Substitutions in a nanobody against a HEAT repeat protein

The surface covered by this nanobody lies on a HEAT repeat domain-containing protein from Verrucomicrobiota. Most of it is helical, with a patch of methionine, leucine, alanine and valine bordered by charged and polar side chains. A neighbouring loop offers exposed backbone and a glutamate, and a lysine at the end of the chain completes the site.

Target sequence: MKMIKKMAFGLFLSWFLICTGCGGDKYPTEMTLEDAPETIAEAFKDEKNSNIKSMANRATQLLKAKNYTSAHGVLKQLMSLPDLNSDQRDLIAGGLMVVAENLQSAAEQGNAAAGQYLKMQSFGK

Starting nanobody, a VHH of 120 residues: QVQLVESGGGLVQPGGSLRLSCAASGFAIRDNWMTWVRQAPGKGPEWIAVIFDTGYIYRTDSTKGRFTISRDNAKNTLYLQMTSLKPEDTALYYCAKVKKGSITLEIEYRGPGTQVTVSS

Folding the sequences together gives this model.
Amino acid sequence: MKMIKKMAFGLFLSWFLICTGCGGDKYPTEMTLEDAPETIAEAFKDEKNSNIKSMANRATQLLKAKNYTSAHGVLKQLMSLPDLNSDQRDLIAGGLMVVAENLQSAAEQGNAAAGQYLKMQSFGK
Amino acid sequence: QVQLVESGGGLVQPGGSLRLSCAASGFAIRDNWMTWVRQAPGKGPEWIAVIFDTGYIYRTDSTKGRFTISRDNAKNTLYLQMTSLKPEDTALYYCAKVKKGSITLEIEYRGPGTQVTVSS
Repeated sequence: MKMIKKMAFGLFLSWFLICTGCGGDKYPTEMTLEDAPETIAEAFKDEKNSNIKSMANRATQLLKAKNYTSAHGVLKQLMSLPDLNSDQRDLIAGGLMVVAENLQSAAEQGNAAAGQYLKMQSFGK
Repeated sequence: QVQLVESGGGLVQPGGSLRLSCAASGFAIRDNWMTWVRQAPGKGPEWIAVIFDTGYIYRTDSTKGRFTISRDNAKNTLYLQMTSLKPEDTALYYCAKVKKGSITLEIEYRGPGTQVTVSS
């Protein structure tokens, strides 16, 4: 029902958009730590503000490098910016959540850097 | 006036399933960030899952694969489908409206909760 007629055909749109959930979407429906770098990069692919795009690129590189404390910091900065679109905002929030969960797990397993970083953050509200 | 009312809790055996519902009024859940949180006796609150206004979701690893957040925007109702329940899932479960854009998941409104007890 939602795919309502569009008909008249905008056409090849149907080629790319007709199957919601068939894997045609630009982003997965759920953020994972493994998917986060690619998902965030895609969300900012067409970003016109060069400072915002540079911050997003920095975040994706830190995520790829598994530098999760620094990645968390840059993601928080991105989240505080005005003018994010809804996808950018929600995907950064998802990224913050998966990274924070990883840092919490690492701290519980004795990772001192993760533990120190979490002590410095207001987490768990 | 904003109101959230949970239902569907109860006593269930390990391995069982429950579906929790959260009826919302006073705002549209489709336009907001919604979450399920649980609180076990003697413990702090634990986020389980978030569904964003775009429909994108996050859920914690501890319940991953067993608990699924969803919503019915037409009924203005949030759901938590719970399967493979374990005794450690025993808690008060409540839904909440989160301040959209809050990196700390600041809760604006919550319901009174529904008790889930998993016991053999």

Nothing here has been measured, and all structures and effects on binding are computed predictions. Residues are numbered sequentially along each chain, with no antibody numbering scheme.

In the starting complex, binder W33 of CDR1 and the first part of CDR2 gather around target D90. The rest of CDR2 follows the target loop from P28 to M31 and reaches target M97, V98 and E101, while CDR3 meets target K76, M79, R89, L96, M97 and K125. Each candidate is made from, and compared with, the best design so far, called the parent sequence.

(1) The first candidate combines I57V and R59W in CDR2. Binder I57 pairs its backbone with target T29 and M31 and rests against target E30, with which binder R59 forms a salt bridge. Following these substitutions, the complex is predicted to show severely impaired binding, and neither is kept. No reliable pose emerges. Loss of the charge pair is a plausible cause, but it cannot be separated from the shortening of residue 57.

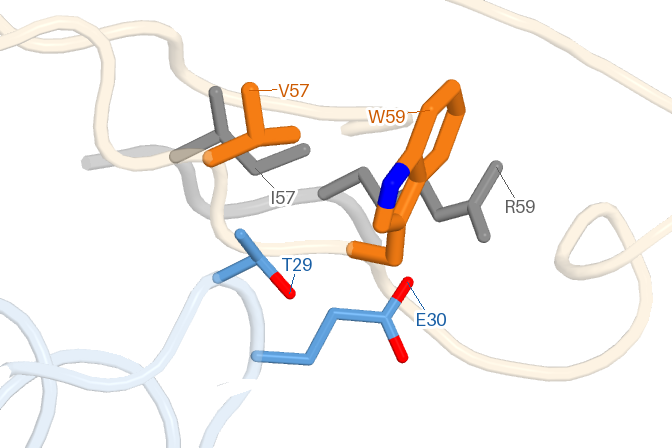
Binder substitutions I57V and R59W beside target T29 and E30, with old side chains in gray, new ones in orange and target residues in blue. The close-ups each come from a single predicted structure, whose polar contacts are dashed; the text counts only contacts that most of the models share.

(2) G101F and L105Y place two aromatic rings in CDR3. Binder G101 only grazes target M79 and R89, while binder L105 lies against target M97. With both installed, the nanobody is expected to prove a far inferior binder, and the parent sequence stands. The candidate cannot be placed on the target with confidence. Either ring might crowd the loop against the helical surface.

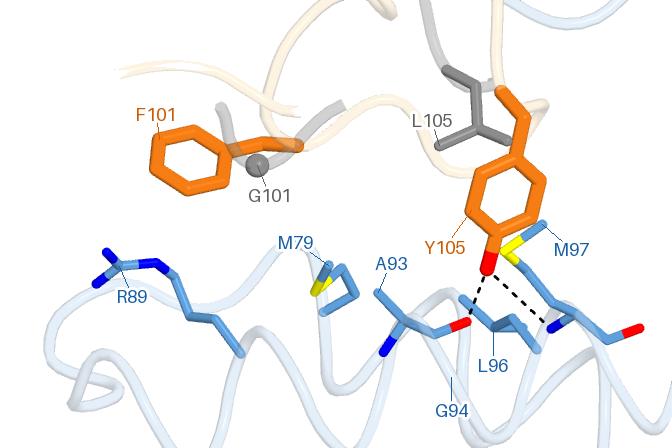
Binder substitutions G101F and L105Y, with target M79, R89, A93, L96 and M97.

(3) Y56G removes a CDR2 side chain that spans target P28, T29, E30, M31 and L91 and hydrogen-bonds to the backbone of M31. The substitution greatly reduces predicted affinity and is dropped. No dependable model of the complex remains. The tyrosine probably fills the space between the target's loop and helix, whereas glycine would leave it empty and make CDR2 more flexible.

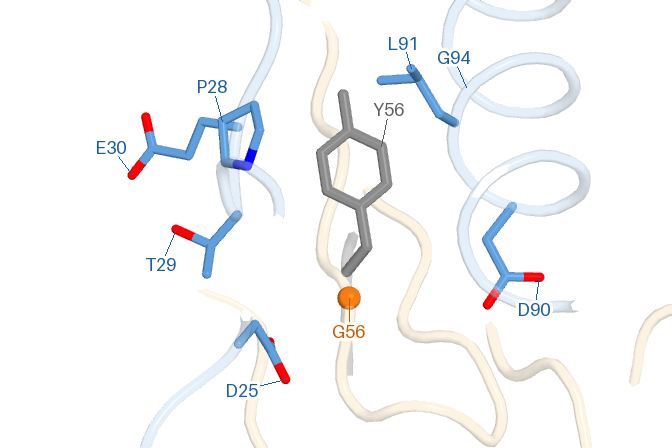
Binder substitution Y56G, with target residues including P28, T29, E30 and L91.

(4) I57L moves the branch point of the CDR2 residue that touches target E30 and pairs with the backbone of target T29 and M31. The computed verdict is a gain, and L57 enters the parent sequence. Leucine makes the same contacts. Elsewhere, binder Y56 reaches target Y27, binder T60 hydrogen-bonds to target E101 and binder I103 meets target S80, while binder F52 leaves target M97. The local contacts do not explain the gain, though removing a β-branch may let the strand settle more comfortably.

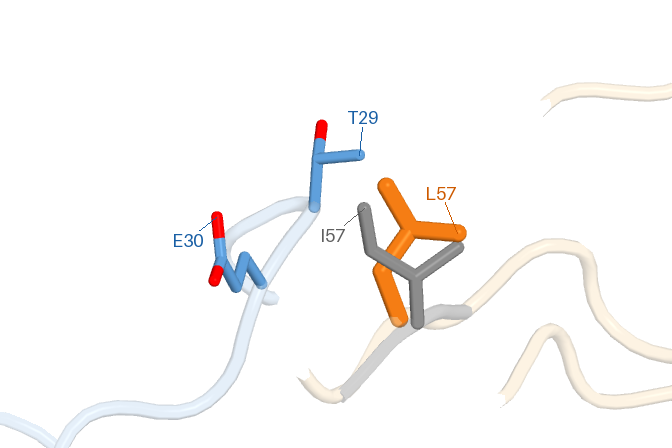
Binder substitution I57L beside target T29 and E30.

(5) T54H replaces a small CDR2 residue that sits against target S86 and D90 and hydrogen-bonds to D90 through both side chain and backbone. This change within the binding region is predicted to strongly disfavor binding, so T54 stays. The candidate has no well-defined pose. A threonine hydroxyl and the adjacent backbone amide can grip a carboxylate together, a compact arrangement that the larger imidazole probably cannot reproduce.

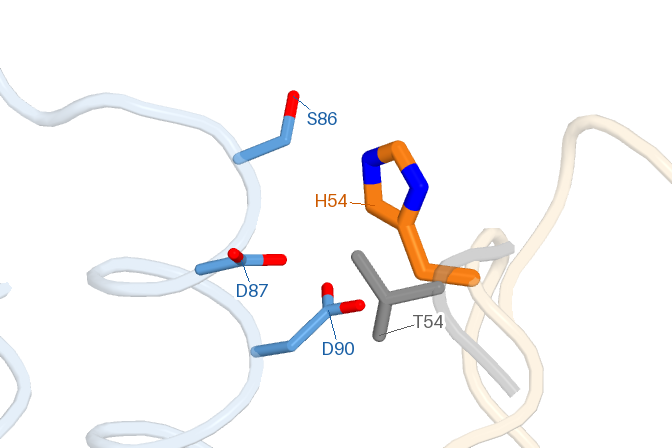
Binder substitution T54H, with target S86, D87 and D90.

(6) Y56K and R59Y alter CDR2 together. In the parent sequence, Y56 contacts target Y27, T29 and L91, and R59 lies against target E30 in a salt bridge. Swapped into that sequence, the pair sharply impairs modelled binding and is discarded. The bound position becomes uncertain. Both an aromatic contact and a charge pair are given up, and either loss could account for the result.

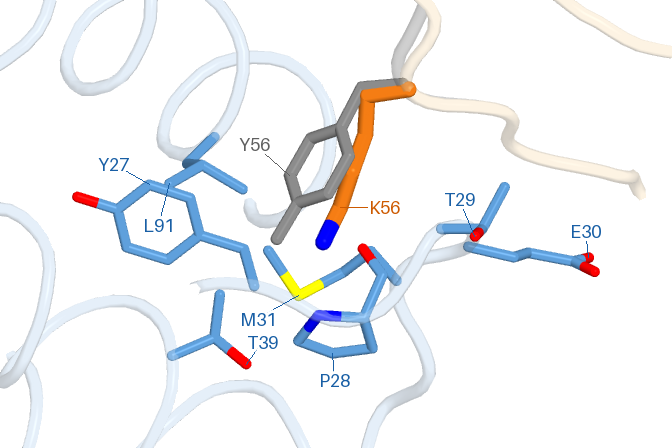
Binder substitution Y56K, laid onto the earlier design's pose, with target residues including Y27, T29 and L91.

(7) K99R exchanges one positive side chain for another at a CDR3 position with no persistent target contact. Following the substitution, the complex shows essentially unchanged predicted binding, and the parent sequence keeps K99. Arginine likewise finds no lasting partner, so the target presumably senses little difference.

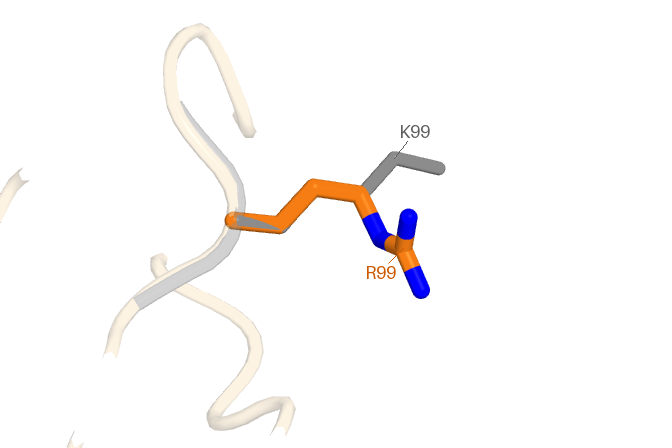
Binder substitution K99R, with no target residue near enough to be drawn.

(8) D53E lengthens an acidic CDR2 side chain that lies near the like charge of target D90. With E53 installed, the nanobody is expected to be a superior binder, and this candidate becomes the parent sequence. Glutamate forms a salt bridge with target R89, which aspartate makes in the starting complex but lacks in the immediate parent. Its backbone also hydrogen-bonds to target D90, although the two acids remain close. The extra reach probably suits the arginine well enough to offset two losses: the backbone bond from binder L57 to target M31 and the contact of binder I103 with target S80.

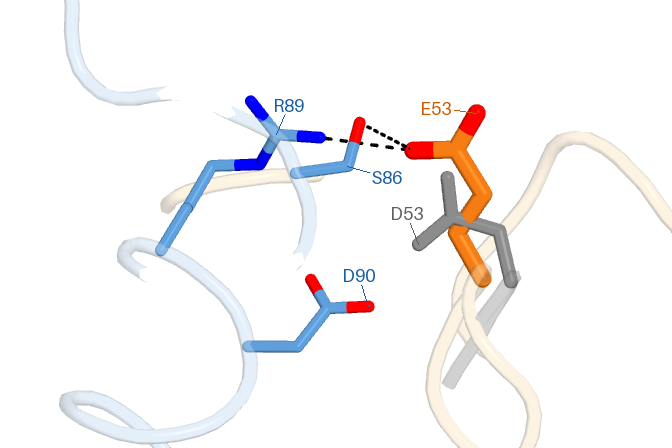
Binder substitution D53E, with target S86, R89 and D90.

(9) L57N in CDR2 accompanies L105I in CDR3. Binder L57 pairs with the backbone of target T29 and touches target E30, and binder L105 rests on target M97. The substitutions reduce predicted affinity and are not retained. Asparagine preserves the loop contacts and adds a backbone bond to target M31, but isoleucine scarcely reaches target M97, and binder I103 trades target M79 for A93. Poorer hydrophobic packing may be responsible, although neither substitution is tested alone.

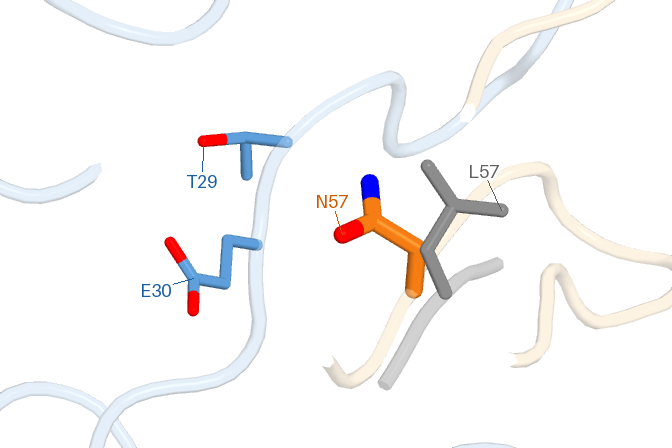
Binder substitution L57N beside target T29 and E30.

(10) L57Y puts an aromatic ring in place of the leucine alongside target T29 and E30. The prediction is a loss, and leucine remains. Tyrosine covers target P28, T29 and E30 and makes backbone bonds to target T29 and M31. However, the nanobody shifts on the surface, and binder W33 loses contact with target R89 as other contacts form. Accommodating the ring may cost more across the interface than it returns locally.

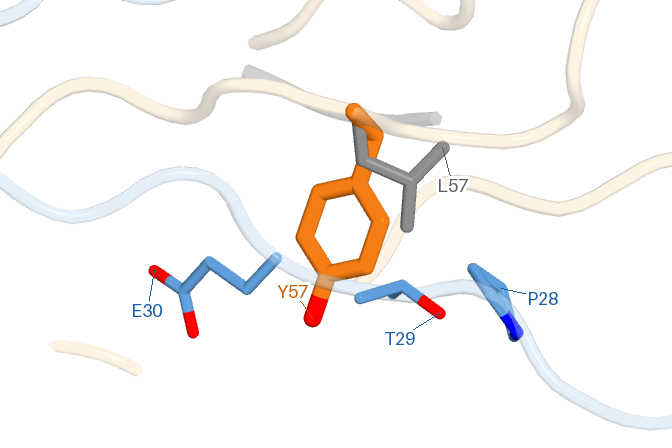
Binder substitution L57Y, with target P28, T29 and E30.

(11) L57H offers a smaller, polar ring at the same position, where leucine bonds to the backbone of target T29 and touches target E30. At this edge of the binding region, the change is computed to disfavor binding and is set aside. Histidine adds hydrogen bonds to the backbone of target T29 and M31, and binder T54 gains backbone bonds to target K26 and Y27. These contacts do not explain the decline. One possibility is that the new bonds fail to repay the cost of stripping water from polar groups.

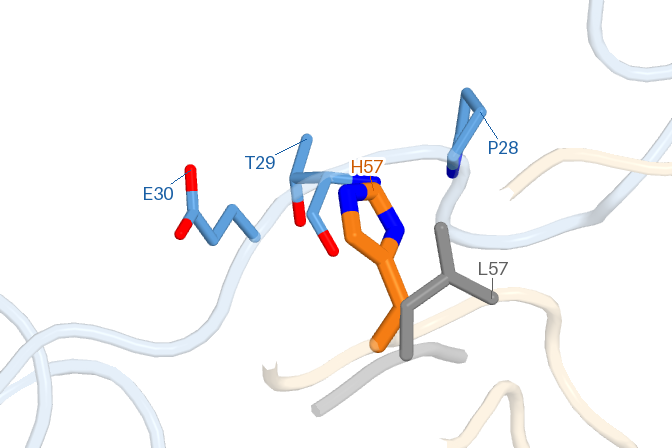
Binder substitution L57H, with target P28, T29 and E30.

(12) I103T and T104D change adjacent CDR3 residues. Binder I103 nestles among target K76, M79 and L96, while binder T104 has no consistent partner in the parent sequence. Introduced together, they boost predicted binding, and both are carried forward. T103 keeps the same neighbours, and D104 lies against target K125 in a salt bridge, although binder V50 loses touch with target M97. The new charge pair is an attractive explanation, but the smaller, more polar residue at 103 may also contribute.

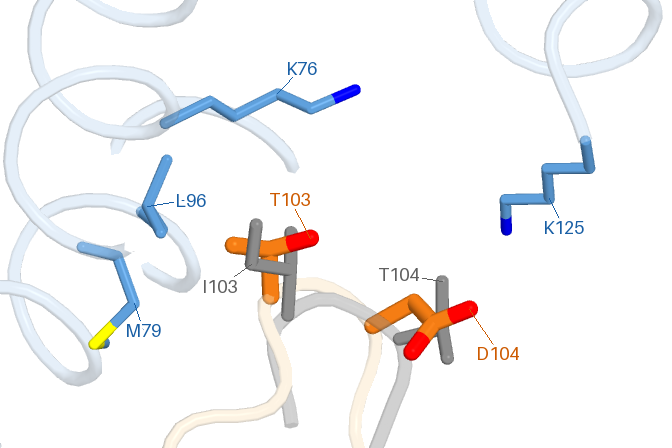
Binder substitutions I103T and T104D, with target K76, M79, L96 and K125.

(13) S102L enlarges a CDR3 residue that just brushes target M79. Following this substitution, the modelled complex shows impaired binding, so serine is retained. Leucine finds no stable contact, and binder E53 loses a hydrogen bond that it makes to target S86 in the parent sequence, though binder V50 regains target M97. The added hydrophobic bulk apparently earns nothing and may disturb the loop.

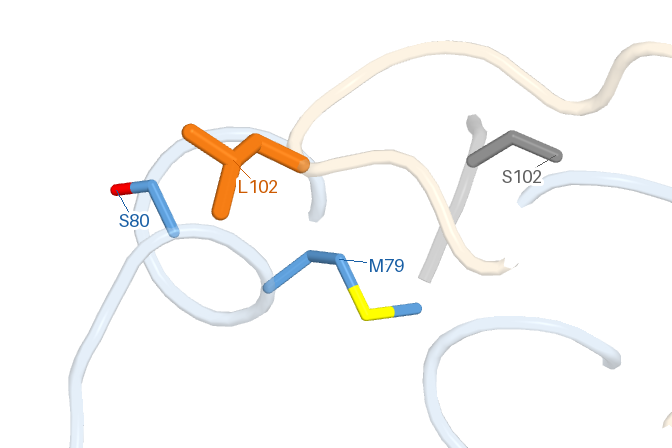
Binder substitution S102L near target M79 and S80, with the old binder laid onto the new pose.

(14) G101Y adds a large side chain where the CDR3 glycine lightly touches target M79 and R89. With tyrosine installed, the nanobody is predicted to be an inferior binder, and the parent sequence is unchanged. The ring lies against target R89, but the binding pose moves. Despite some new packing elsewhere, binder E53 loses its bond to target S86 and binder T103 leaves target L96. Glycine may permit a loop shape that a larger residue cannot hold.

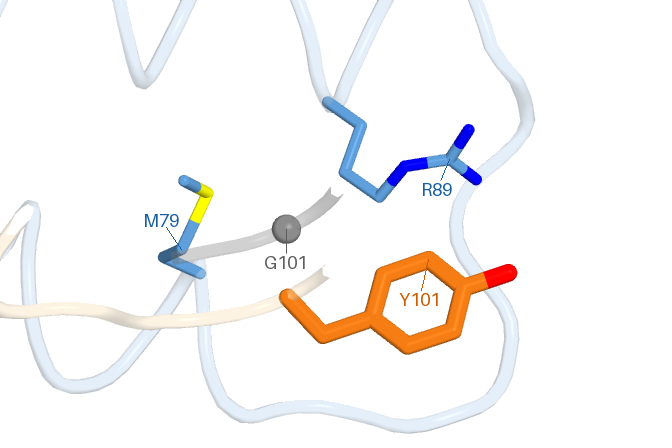
Binder substitution G101Y, with target M79 and R89.

(15) G101K gives the same glycine, on the fringe of target M79 and R89, a flexible, positive side chain. The substitution reduces computed affinity and is not adopted. Lysine makes no sustained contact and the pose again moves, breaking the salt bridge from binder E53 to target R89 and separating binder T103 from target L96. Repulsion from the arginine could contribute, but the result with uncharged tyrosine suggests that losing glycine is itself costly.

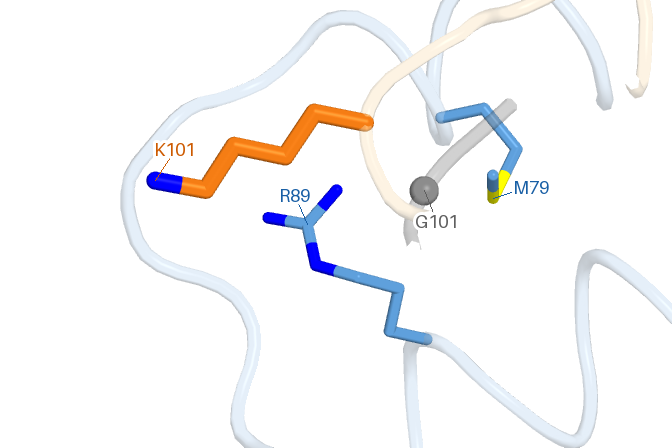
Binder substitution G101K, with target M79 and R89.

(16) L57K in CDR2 is paired with D104A in CDR3. Binder L57 now contacts only target T29, through the backbone, and binder D104 forms the salt bridge with target K125. The modelled verdict is a loss, and both are left behind. K57 preserves the backbone bond, whereas A104 only skims target G124 and K125. The missing charge pair is the most visible cause, although other replacements of L57 are unfavorable even alone.

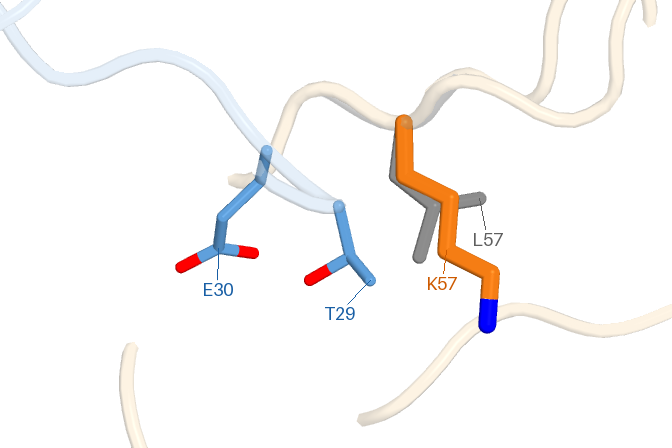
Binder substitution L57K beside target T29 and E30.

(17) G101E brings a negative charge to the CDR3 position where glycine grazes target M79 and R89. Within the binding region, this change is expected to disfavor binding, and glycine stays. The glutamate forms no lasting pair with target R89, and binder E53 loses its links to target S86 and R89, even as binder W33, W47 and V50 gain contacts with target methionines. Since aromatic, positive and negative replacements all fall short, the likely requirement is glycine's small size or backbone freedom.

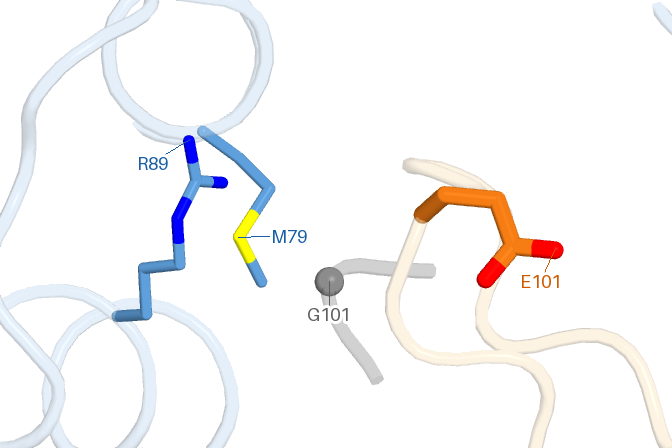
Binder substitution G101E, with target M79 and R89.

(18) W33M replaces the CDR1 indole that lies across target R89, D90 and A93 and hydrogen-bonds to D90. Swapped into the parent sequence, it severely impairs predicted binding and is rejected. Methionine makes only glancing contact with target A93 and M97. The nanobody shifts, binder E53 loses its bonds to target S86 and R89, and binder R59 no longer rests against target E30. Tryptophan probably anchors this region by combining a broad, rigid face with a hydrogen-bond donor, both of which methionine lacks.

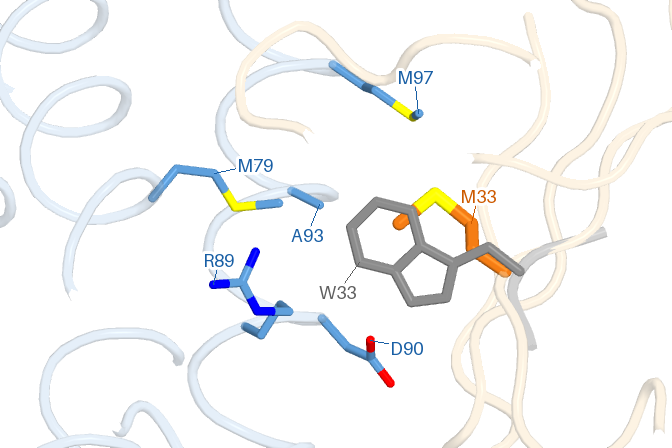
Binder substitution W33M, with target M79, R89, D90, A93 and M97.

The best design of the series is candidate 12, which carries D53E, I57L, I103T and T104D. It is predicted to bind far better than the starting nanobody, and its interface is modelled with confidence.

Final sequence: QVQLVESGGGLVQPGGSLRLSCAASGFAIRDNWMTWVRQAPGKGPEWIAVIFETGYLYRTDSTKGRFTISRDNAKNTLYLQMTSLKPEDTALYYCAKVKKGSTDLEIEYRGPGTQVTVSS

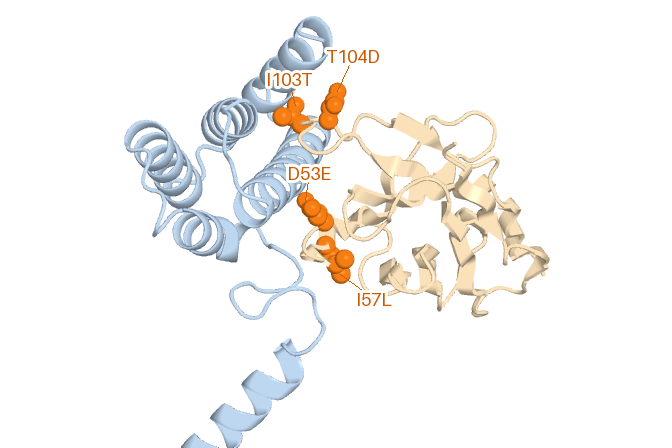
The whole final complex, with the target in pale blue, the binder in pale orange and the side chains that differ from the start as orange spheres.

The predictions favor a binder that surrounds target D90 with hydrogen-bond donors, using tryptophan at 33 and a compact threonine at 54, with glutamate at 53 to reach target R89. Along the target's loop, they favor tyrosine at 56 and leucine at 57, where backbone pairs with backbone. Arginine at 59 complements target E30, although it is only ever replaced alongside another residue. Binder F52 and Y58 add aromatic contacts with the helical surface but are not varied.

In CDR3, the preferred pattern is glycine at 101 and serine at 102, followed, on the evidence of paired substitutions, by threonine at 103, aspartate at 104 facing target K125, and leucine at 105 against target M97. The predictions argue against removing the rings at binder positions 33 and 56, adding bulk at 54, 101 or 102, and placing a ring at 57. Extra contacts at one position are a poor guide on this surface, where the favored designs keep the polar network around target R89 and D90 intact.